Target, the ATP synthase epsilon chain from Hyphomicrobiales: MAEGIKLEIVSPEKLVLSEDVRSVTVPGAEGYFTVLGDHAPMMSTLRPGFVTIVGLDGRSDHFYVRSGFADVSNAGITILAEAASSLADFDRAGIVAELEKARADLAGIEDHEQRNFVQDVINGLSNLMVEAENLNQSHVH

Starting nanobody: EVQLVESGGGVVQPGGSLRLSCVASRISGRIIEMAWYRQTPGNQRDWLATIPILDITVYADSVKGRFTVSRDNAKNTVYLQMNSLRPEDTALYYCRDAGGDYWGQGTLVTVSS

A model of the two together, with the target as the first chain:
């Protein structure tokens, strides 16, 4: 078998990503789950959160999604997302808005597992904000 | 700029255990994503494990079940617990900022009788 698993992330307008990766972690309806090379076939709806990739070189990368489906098969994983955002497509004002929404949501959540889920979203968006500020300050790329 | 310092390497007998640390500084409030690698002379660095922002660690098959990664965000530290060590685990061990491009200098682990 080829090294890793095939990942495709697709939005209504485009193919967002198509590559081989070591793992994909998705924000499924019952919580985050990780797909590796031996994952049993399944399908899950997605909650707002991060699709987290570990690439073949061991680096991590993140795509924020608000809704969609993950379809896991023997061939790999396809993520159908209504909207997906990466650092390359990053909108700073959009991340601020998502942070405000997530913090407001956290204030109203009592369930421990749900609070942890939203806190993970906040942590990921905060990291993206720092990365976006670094790129903006450089004005080079 | 992120700075990474590995520590905890040393000499251990086969079957023994070691715990490596990777301390990150200059993070500016970011949660550090970390990957561990090892390298033997004349070879490329081998990926061992990655711990992303979410605490869902991914392991290479060669170390799964023997090595465990953990993270202490308050100390900006990631650990590599290595158990059941074998002579083949002898290498220079590196940590890397998995979300960026910074490497530590490495810490040497020698497994010999």
């Amino acid at each position: 078998m080829a090294e890793g698993i095939k990942l495709e992330i697709v939005s209504p307008e485009k193919l967002v990503l198509s590559e081989d990766v070591r793992s994909v972690t998705v924000p499924g309806a019952e919580g985050y789950f990780t797909v590796l090379g031996d994952h049993a076939p399944m399908m899950s709806t997605l909650r707002p959160g991060f699709v987290t990739i570990v690439g073949l070189d061991g680096r991590s990368d993140h795509f924020y999604v608000r809704s969609g489906f993950a379809d896991v098969s023997n061939a790999g994983i396809t993520i159908l997302a209504e909207a997906a955002s990466s650092l390359a497509d990053f909108d700073r004002a959009g991340i601020v808005a998502e942070l405000e929404k997530a913090r407001a949501d956290l204030a109203g959540i009592e369930d421990h597992e749900q609070r942890n889920f939203v806190q993970d979203v906040i942590n990921g968006l905060s990291n993206l904000m720092v990365e976006a500020e670094n790129l903006n300050q450089s004005h080079v790329h | 700029e992120v700075q990474l310092v590995e520590s905890g390497g040393g000499v251990v007998q086969p079957g023994g255990s070691l715990r490596l640390s990777c301390v990150a500084s200059r993070i500016s409030g970011r949660i550090i994503e970390m990957a561990w690698y090892r390298q033997t002379p004349g070879n490329q660095r081998d990926w061992l494990a990655t711990i992303p922002i979410l605490d869902i660690t991914v392991y290479a098959d060669s170390v799964k079940g023997r090595f465990t990664v953990s993270r202490d965000n308050a100390k900006n530290t990631v650990y590599l617990q290595m158990n059941s060590l074998r002579p083949e685990d002898t290498a220079l061990y590196y940590c890397r900022d998995a979300g960026g491009d910074y490497w530590g200098q490495g810490t040497l682990v020698t497994v010999s009788s």

The site centres on the target's strands, including Tyr32, Thr34, Val54 and the stretch from Gly58 to His62, and extends to a helix carrying Glu131, Asn134 and Leu135. Residues are numbered sequentially along each chain, not by an antibody scheme, and every swap is in the nanobody. All structures and binding changes here are computed predictions, not experimental observations.

## Mutant 1: R30Y

Arg30, in the binder's CDR1, forms a salt bridge with target Glu131. What does R30Y do?

Result: The mutant is expected to bind about as well as the start. The salt bridge disappears and Tyr30 only grazes target Asn134, which suggests that this charge pair contributes little. The start remains the best design so far.

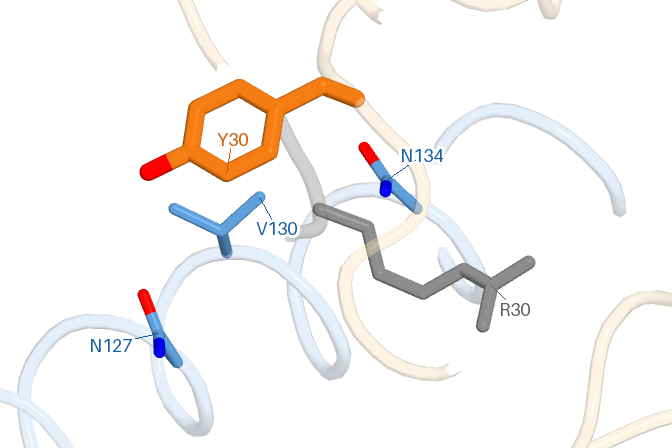
R30Y near target Asn127, Val130 and Asn134, with the old binder laid onto the new pose, the old side chain gray, the new one orange and target residues blue. Each close-up shows one of several predicted models, with close polar atoms joined by dashes; the text follows the consensus of the predictions, so the two can differ.

## Mutant 2: G100K

How does G100K, which adds a long, positive side chain to CDR3, compare with the start?

Result: It is expected to be a weaker binder. The backbone of Gly100 hydrogen-bonds to target Arg59, whereas Lys100 hardly reaches that residue. The pose shifts, and binder Glu33 stops packing against target His62. The turn may need glycine's flexibility, or lysine may sit poorly near a positive arginine. Gly100 stays.

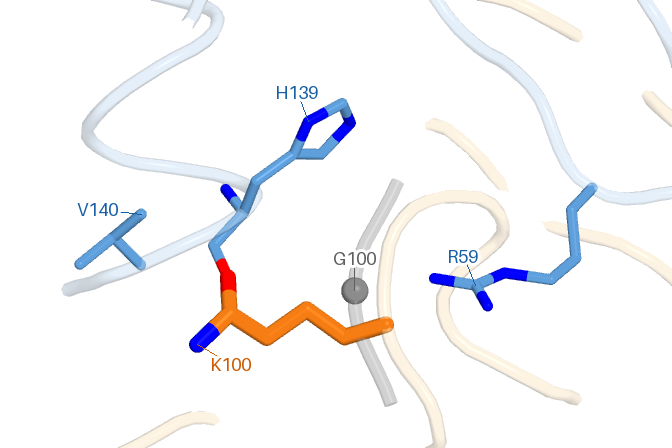
G100K with target Arg59, His139 and Val140, the old binder laid onto the new pose.

## Mutant 3: G99R

What happens with G99R, at the neighboring CDR3 glycine?

Result: This mutant is expected to be a stronger binder. Gly99 only brushes target Arg59 and Ser60. Arg99 hydrogen-bonds to the backbone of target Ser60, lies against His62 and forms salt bridges with the target's Asp61 and Glu131. A long, positive side chain appears to suit this acidic spot between strand and helix. This becomes the best design so far.

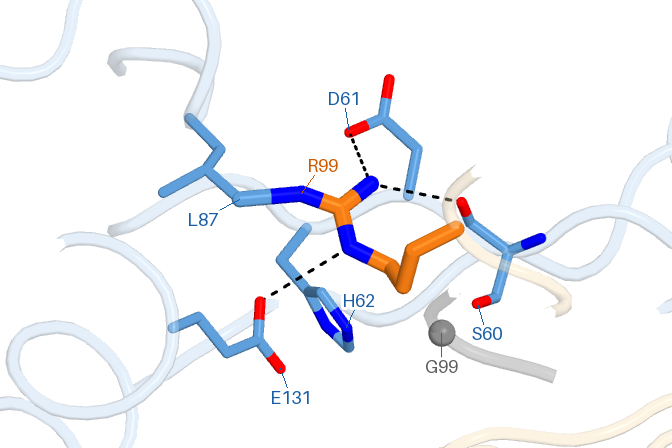
G99R with target Ser60, Asp61, His62, Leu87 and Glu131.

## Mutant 4: E33N/R99L

What follows when E33N/R99L removes charges from CDR1 and CDR3?

Result: A much weaker binder is expected, and no reliable pose emerges. Glu33, although close to the like-charged target Glu131, hydrogen-bonds to target Ser60 and His62, and the shorter asparagine may not reach them. Leucine cannot reproduce the polar contacts of Arg99. Either loss could be responsible, and neither swap is kept.

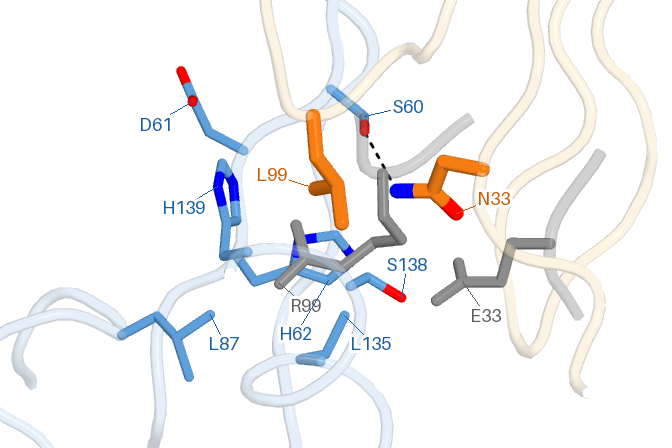
E33N/R99L with target Ser60, Asp61, His62, Leu87, Leu135, Ser138 and His139.

## Mutant 5: T50I/V58L

How does CDR2 respond to the larger hydrophobic side chains of T50I/V58L?

Result: The pair is expected to make a far weaker binder, with no dependable placement on the target. Binder Thr50 rests against target Val54 and hydrogen-bonds to the backbone of Gly58, while binder Val58 contacts target Ser23 and Val54. Isoleucine lacks threonine's hydroxyl, and both swaps may crowd the surface. Their effects cannot be separated, and both are dropped.

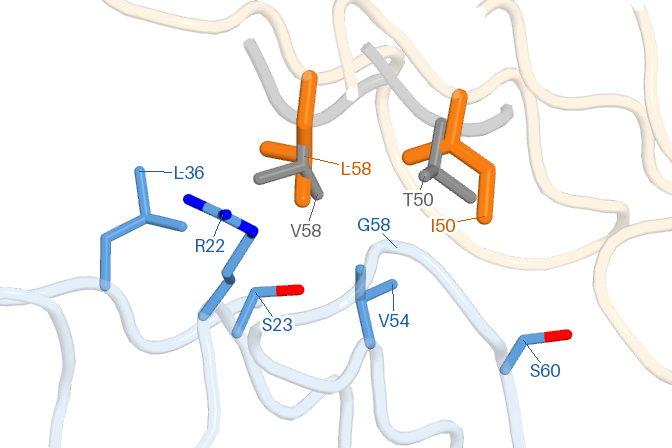
T50I/V58L with target Arg22, Ser23, Leu36, Val54, Gly58 and Ser60.

## Mutant 6: R30Q/E33I

What is the effect of R30Q/E33I, both in CDR1?

Result: This too is expected to be a much weaker binder, and its pose is uncertain. In the best design so far, Arg30 leans on target Val130. Isoleucine at 33 cannot make the side-chain hydrogen bonds to target Ser60 and His62. Since Arg30 proved replaceable in the start, E33I is the likelier cause, though it is not tested alone. The mutant is set aside.

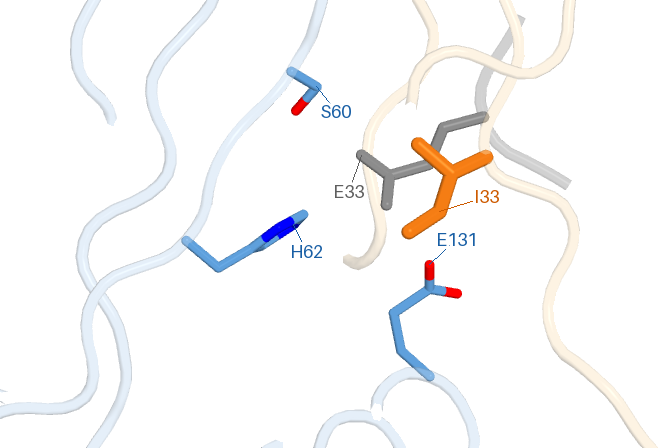
E33I with target Ser60, His62 and Glu131.

## Mutant 7: R30Q/A98Q

What if R30Q is instead paired with a CDR3 swap, as R30Q/A98Q?

Result: The expectation is a far weaker binder, without a convincing pose. Besides the contact of Arg30 with target Val130, this puts at risk a backbone-to-backbone hydrogen bond between Ala98 and target Ser60. Glutamine could make the same bond, but its bulk may keep the chains apart. R30Q may also contribute, and neither swap is retained.

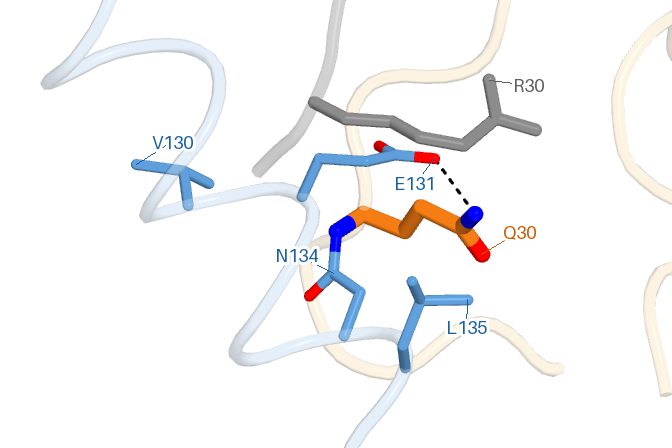
R30Q with target Val130, Glu131, Asn134 and Leu135.

## Mutant 8: R96D

Arg96 in CDR3 lies against target Arg59, a like charge. How does the charge reversal R96D fare?

Result: It is expected to be a much weaker binder. Asp96 finds no lasting contact with the target, and the pose moves. Arginines can stack despite their charge, and the nearby salt bridge from binder Asp101 to target Arg59 may offset the repulsion. Aspartate is probably too short to replace that packing, so Arg96 stays.

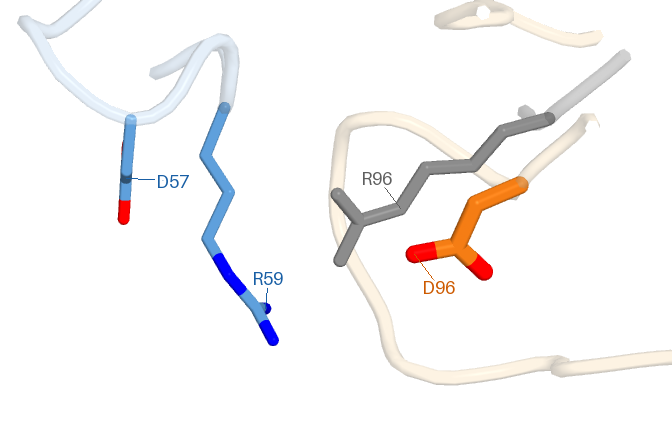
R96D with target Asp57 and Arg59.

## Mutant 9: T50M/A98S

What comes of T50M/A98S, in CDR2 and CDR3?

Result: A far weaker binder is expected, with no trustworthy pose. Methionine is longer than Thr50 and has no hydroxyl to offer the backbone of target Gly58. Serine is a modest change from Ala98, but falls where the binder's backbone pairs with target Ser60. This mutant cannot tell the two effects apart, and it is discarded.

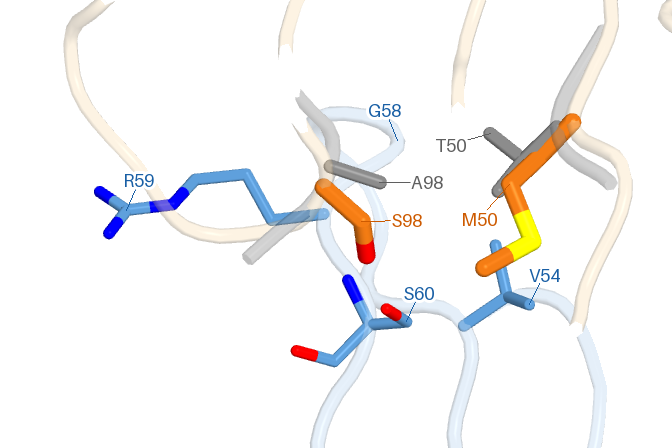
T50M/A98S laid onto the earlier design's pose, with target Val54, Gly58, Arg59 and Ser60.

## Mutant 10: G29I

Gly29 in CDR1 makes only glancing contact with target Val130. What does G29I change?

Result: The mutant is expected to be a much weaker binder and cannot be placed with confidence. So slight a contact does not explain this. The loop may need a backbone shape that glycine allows and branched isoleucine resists. Gly29 is kept.

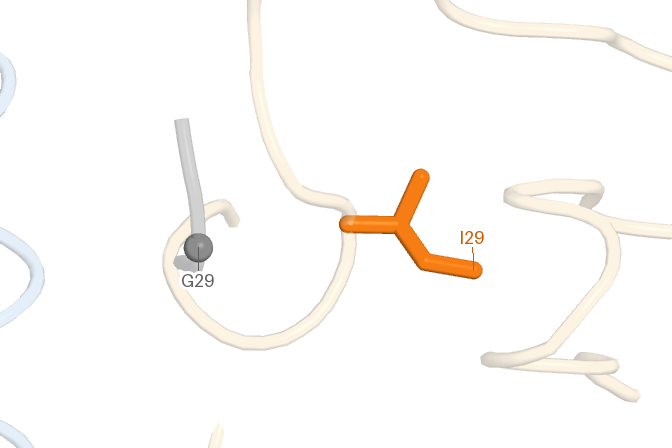
G29I laid onto the earlier design's pose, with no target residue close enough to be drawn.

## Mutant 11: E33R/I53P

How does E33R/I53P affect the CDR1 and CDR2 residues that meet target His62?

Result: It is expected to be a far weaker binder, and no clear pose forms. Arginine might complement target Glu131, but it replaces the carboxylate that hydrogen-bonds to Ser60 and His62. Proline may distort CDR2 and remove the packing of binder Ile53 against target His62. Either could account for the loss, and both are left behind.

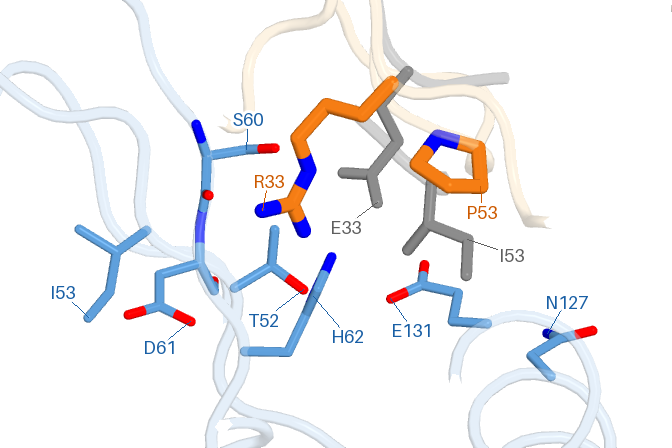
E33R/I53P laid onto the earlier design's pose, with the target's Thr52, Ile53, Ser60, Asp61, His62, Asn127 and Glu131.

## Mutant 12: T50F

What does T50F alone do beside target Val54?

Result: The expected outcome is a much weaker binder with an unresolved pose. Phenylalanine could in principle pack against valine, but it is far larger than threonine and cannot replace its hydrogen bond to the target's Gly58 backbone. The swap is not kept.

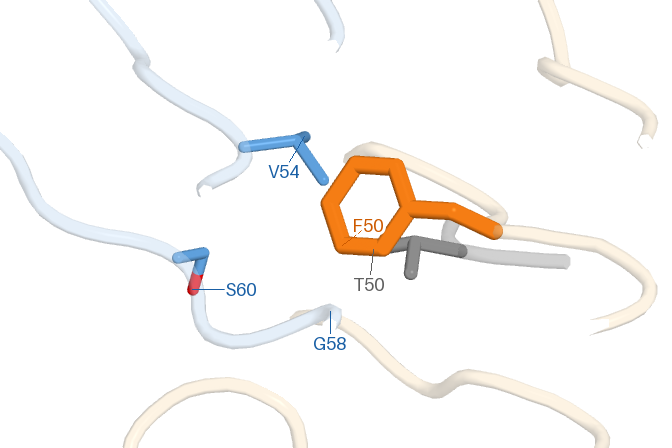
T50F with target Val54, Gly58 and Ser60.

## Mutant 13: T50H

How does a polar ring, T50H, fare at the same position?

Result: This mutant is also expected to be a far weaker binder, lacking a reliable pose. Histidine can donate a hydrogen bond, but probably not from where threonine's hydroxyl meets target Gly58. Polarity alone seems insufficient, and Thr50 stays.

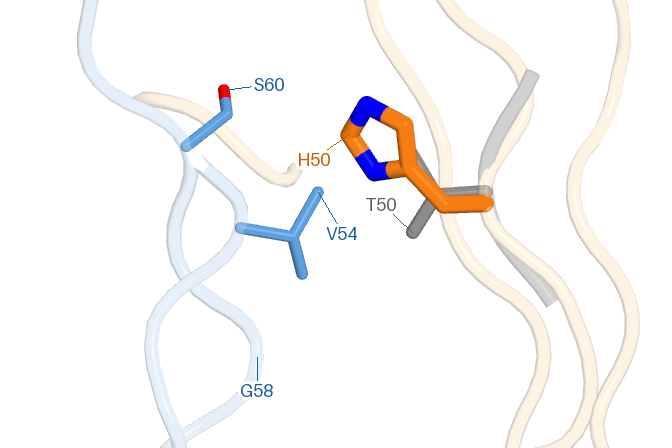
T50H with target Val54, Gly58 and Ser60.

## Mutant 14: T50L

What about T50L, which is hydrophobic but has no ring?

Result: Again a much weaker binder is expected, with no settled pose, and the swap is dropped. Every replacement tried at 50 is larger than threonine and lacks its hydroxyl. The space by target Val54 and Gly58 may demand small size, that hydrogen bond, or both.

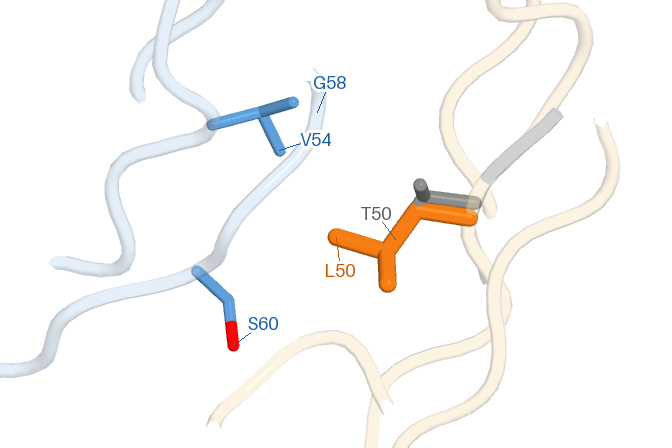
T50L with target Val54, Gly58 and Ser60.

## Mutant 15: L54F

Binder Leu54 in CDR2 sits against target Tyr32. What is the effect of L54F?

Result: The mutant is expected to be a stronger binder. Phe54 keeps the contact with target Tyr32 and also reaches Thr25 and Thr52, while binder Ile31 gains packing against target Asn134. A broad ring seems to cover this strand surface better than leucine. With Arg99 and Phe54, this is now the best design so far.

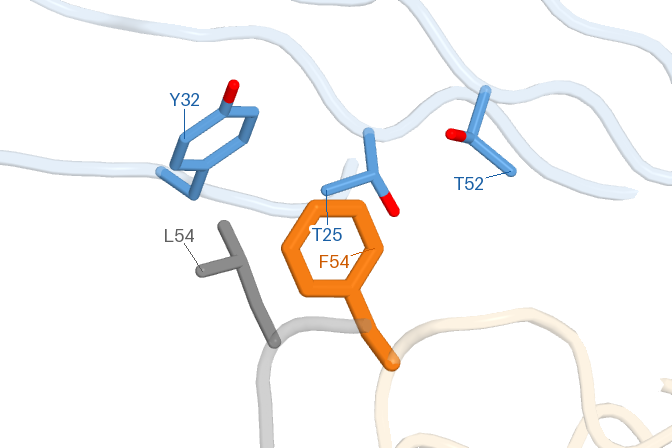
L54F with target Thr25, Tyr32 and Thr52.

## Mutant 16: R30V/V58S

What happens when R30V/V58S shrinks side chains in CDR1 and CDR2?

Result: It is expected to be a far weaker binder, and its placement is unreliable. Arg30 by now only skims target Asn134, whereas binder Val58 nestles against target Arg22 and Val54. Losing that hydrophobic contact to serine is a plausible cause, though valine at 30 could also disturb CDR1. Neither swap is carried forward.

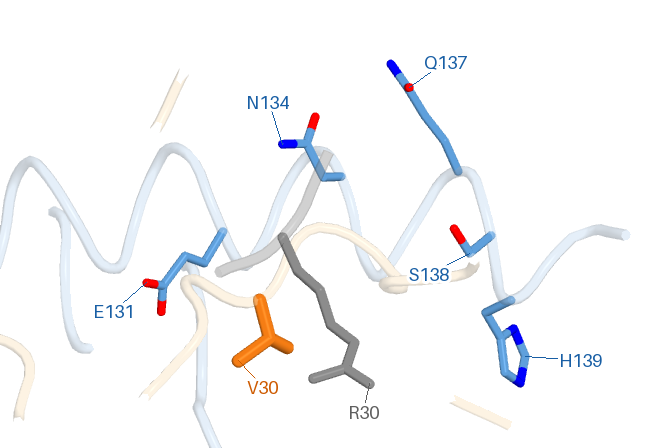
R30V with target Glu131, Asn134, Gln137, Ser138 and His139.

## Mutant 17: F54Y/D55G

How does F54Y/D55G, which adds a hydroxyl and removes a neighboring charge in CDR2, compare?

Result: A stronger binder is expected, and both swaps are kept. Tyr54 holds on to target Tyr32 but trades Thr25 and Thr52 for the helix, packing against Glu131 and Leu135 and hydrogen-bonding to the Glu131 backbone. Asp55 has no stable target contact, and Gly55 lightly touches target Thr25 and Thr34. Binder Val58 loses its contact with target Arg22. Tyrosine may help by linking strand and helix, and glycine by letting the loop adjust, but neither can be credited alone.

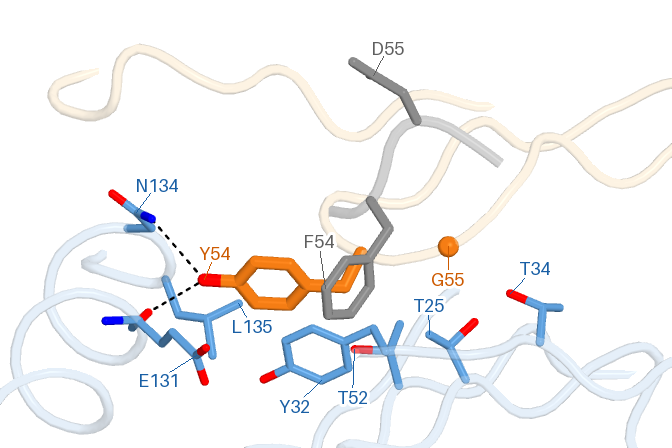
F54Y/D55G with target Thr25, Tyr32, Thr34, Thr52, Glu131, Asn134 and Leu135.

## The overall best

The best design carries L54Y/D55G/G99R. It is expected to be a much stronger binder than the start, and its interface is predicted with confidence.

Final sequence: EVQLVESGGGVVQPGGSLRLSCVASRISGRIIEMAWYRQTPGNQRDWLATIPIYGITVYADSVKGRFTVSRDNAKNTVYLQMNSLRPEDTALYYCRDARGDYWGQGTLVTVSS

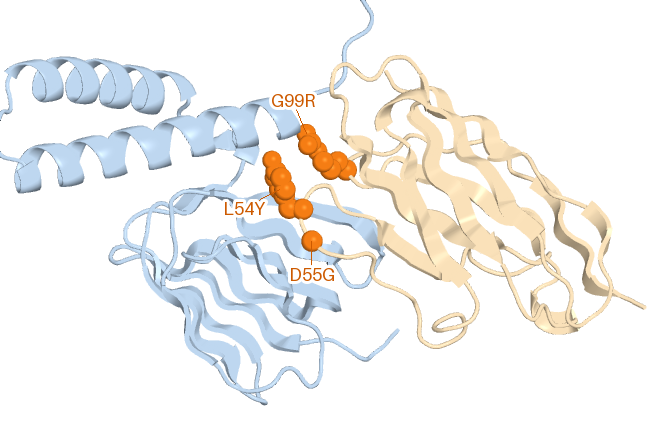
The whole final complex, with the target pale blue, the binder pale orange and side chains that differ from the start as orange spheres.

## What this target wants

The predictions favor a binder that holds the target's Gly58 to His62 stretch through closely fitted polar contacts. Binder Thr50 bonds to the Gly58 backbone, Glu33 to Ser60 and His62, and Ala98 to Ser60 through its backbone, while Arg96 and Asp101 engage Arg59. The evidence is firmest for Thr50 and Arg96, since Glu33 and Ala98 change only alongside other swaps.

Around this core, the binder's Pro52 and Val58 cover target Val54, Ile56 meets Thr34, and Ile53 meets Asn134 and Leu135. Framework Tyr37 and Trp47 support the target's Asp57 region.

Larger side chains are favored at two binder positions. Position 54 suits an aromatic ring against target Tyr32, best as tyrosine together with Gly55. Position 99 suits arginine, which in the final design lies against target His62 and bonds to the Leu135 backbone in place of its earlier salt bridges.

The predictions argue against enlarging Thr50, reversing the charge of Arg96 just because it faces another arginine, and putting isoleucine at Gly29 or lysine at Gly100.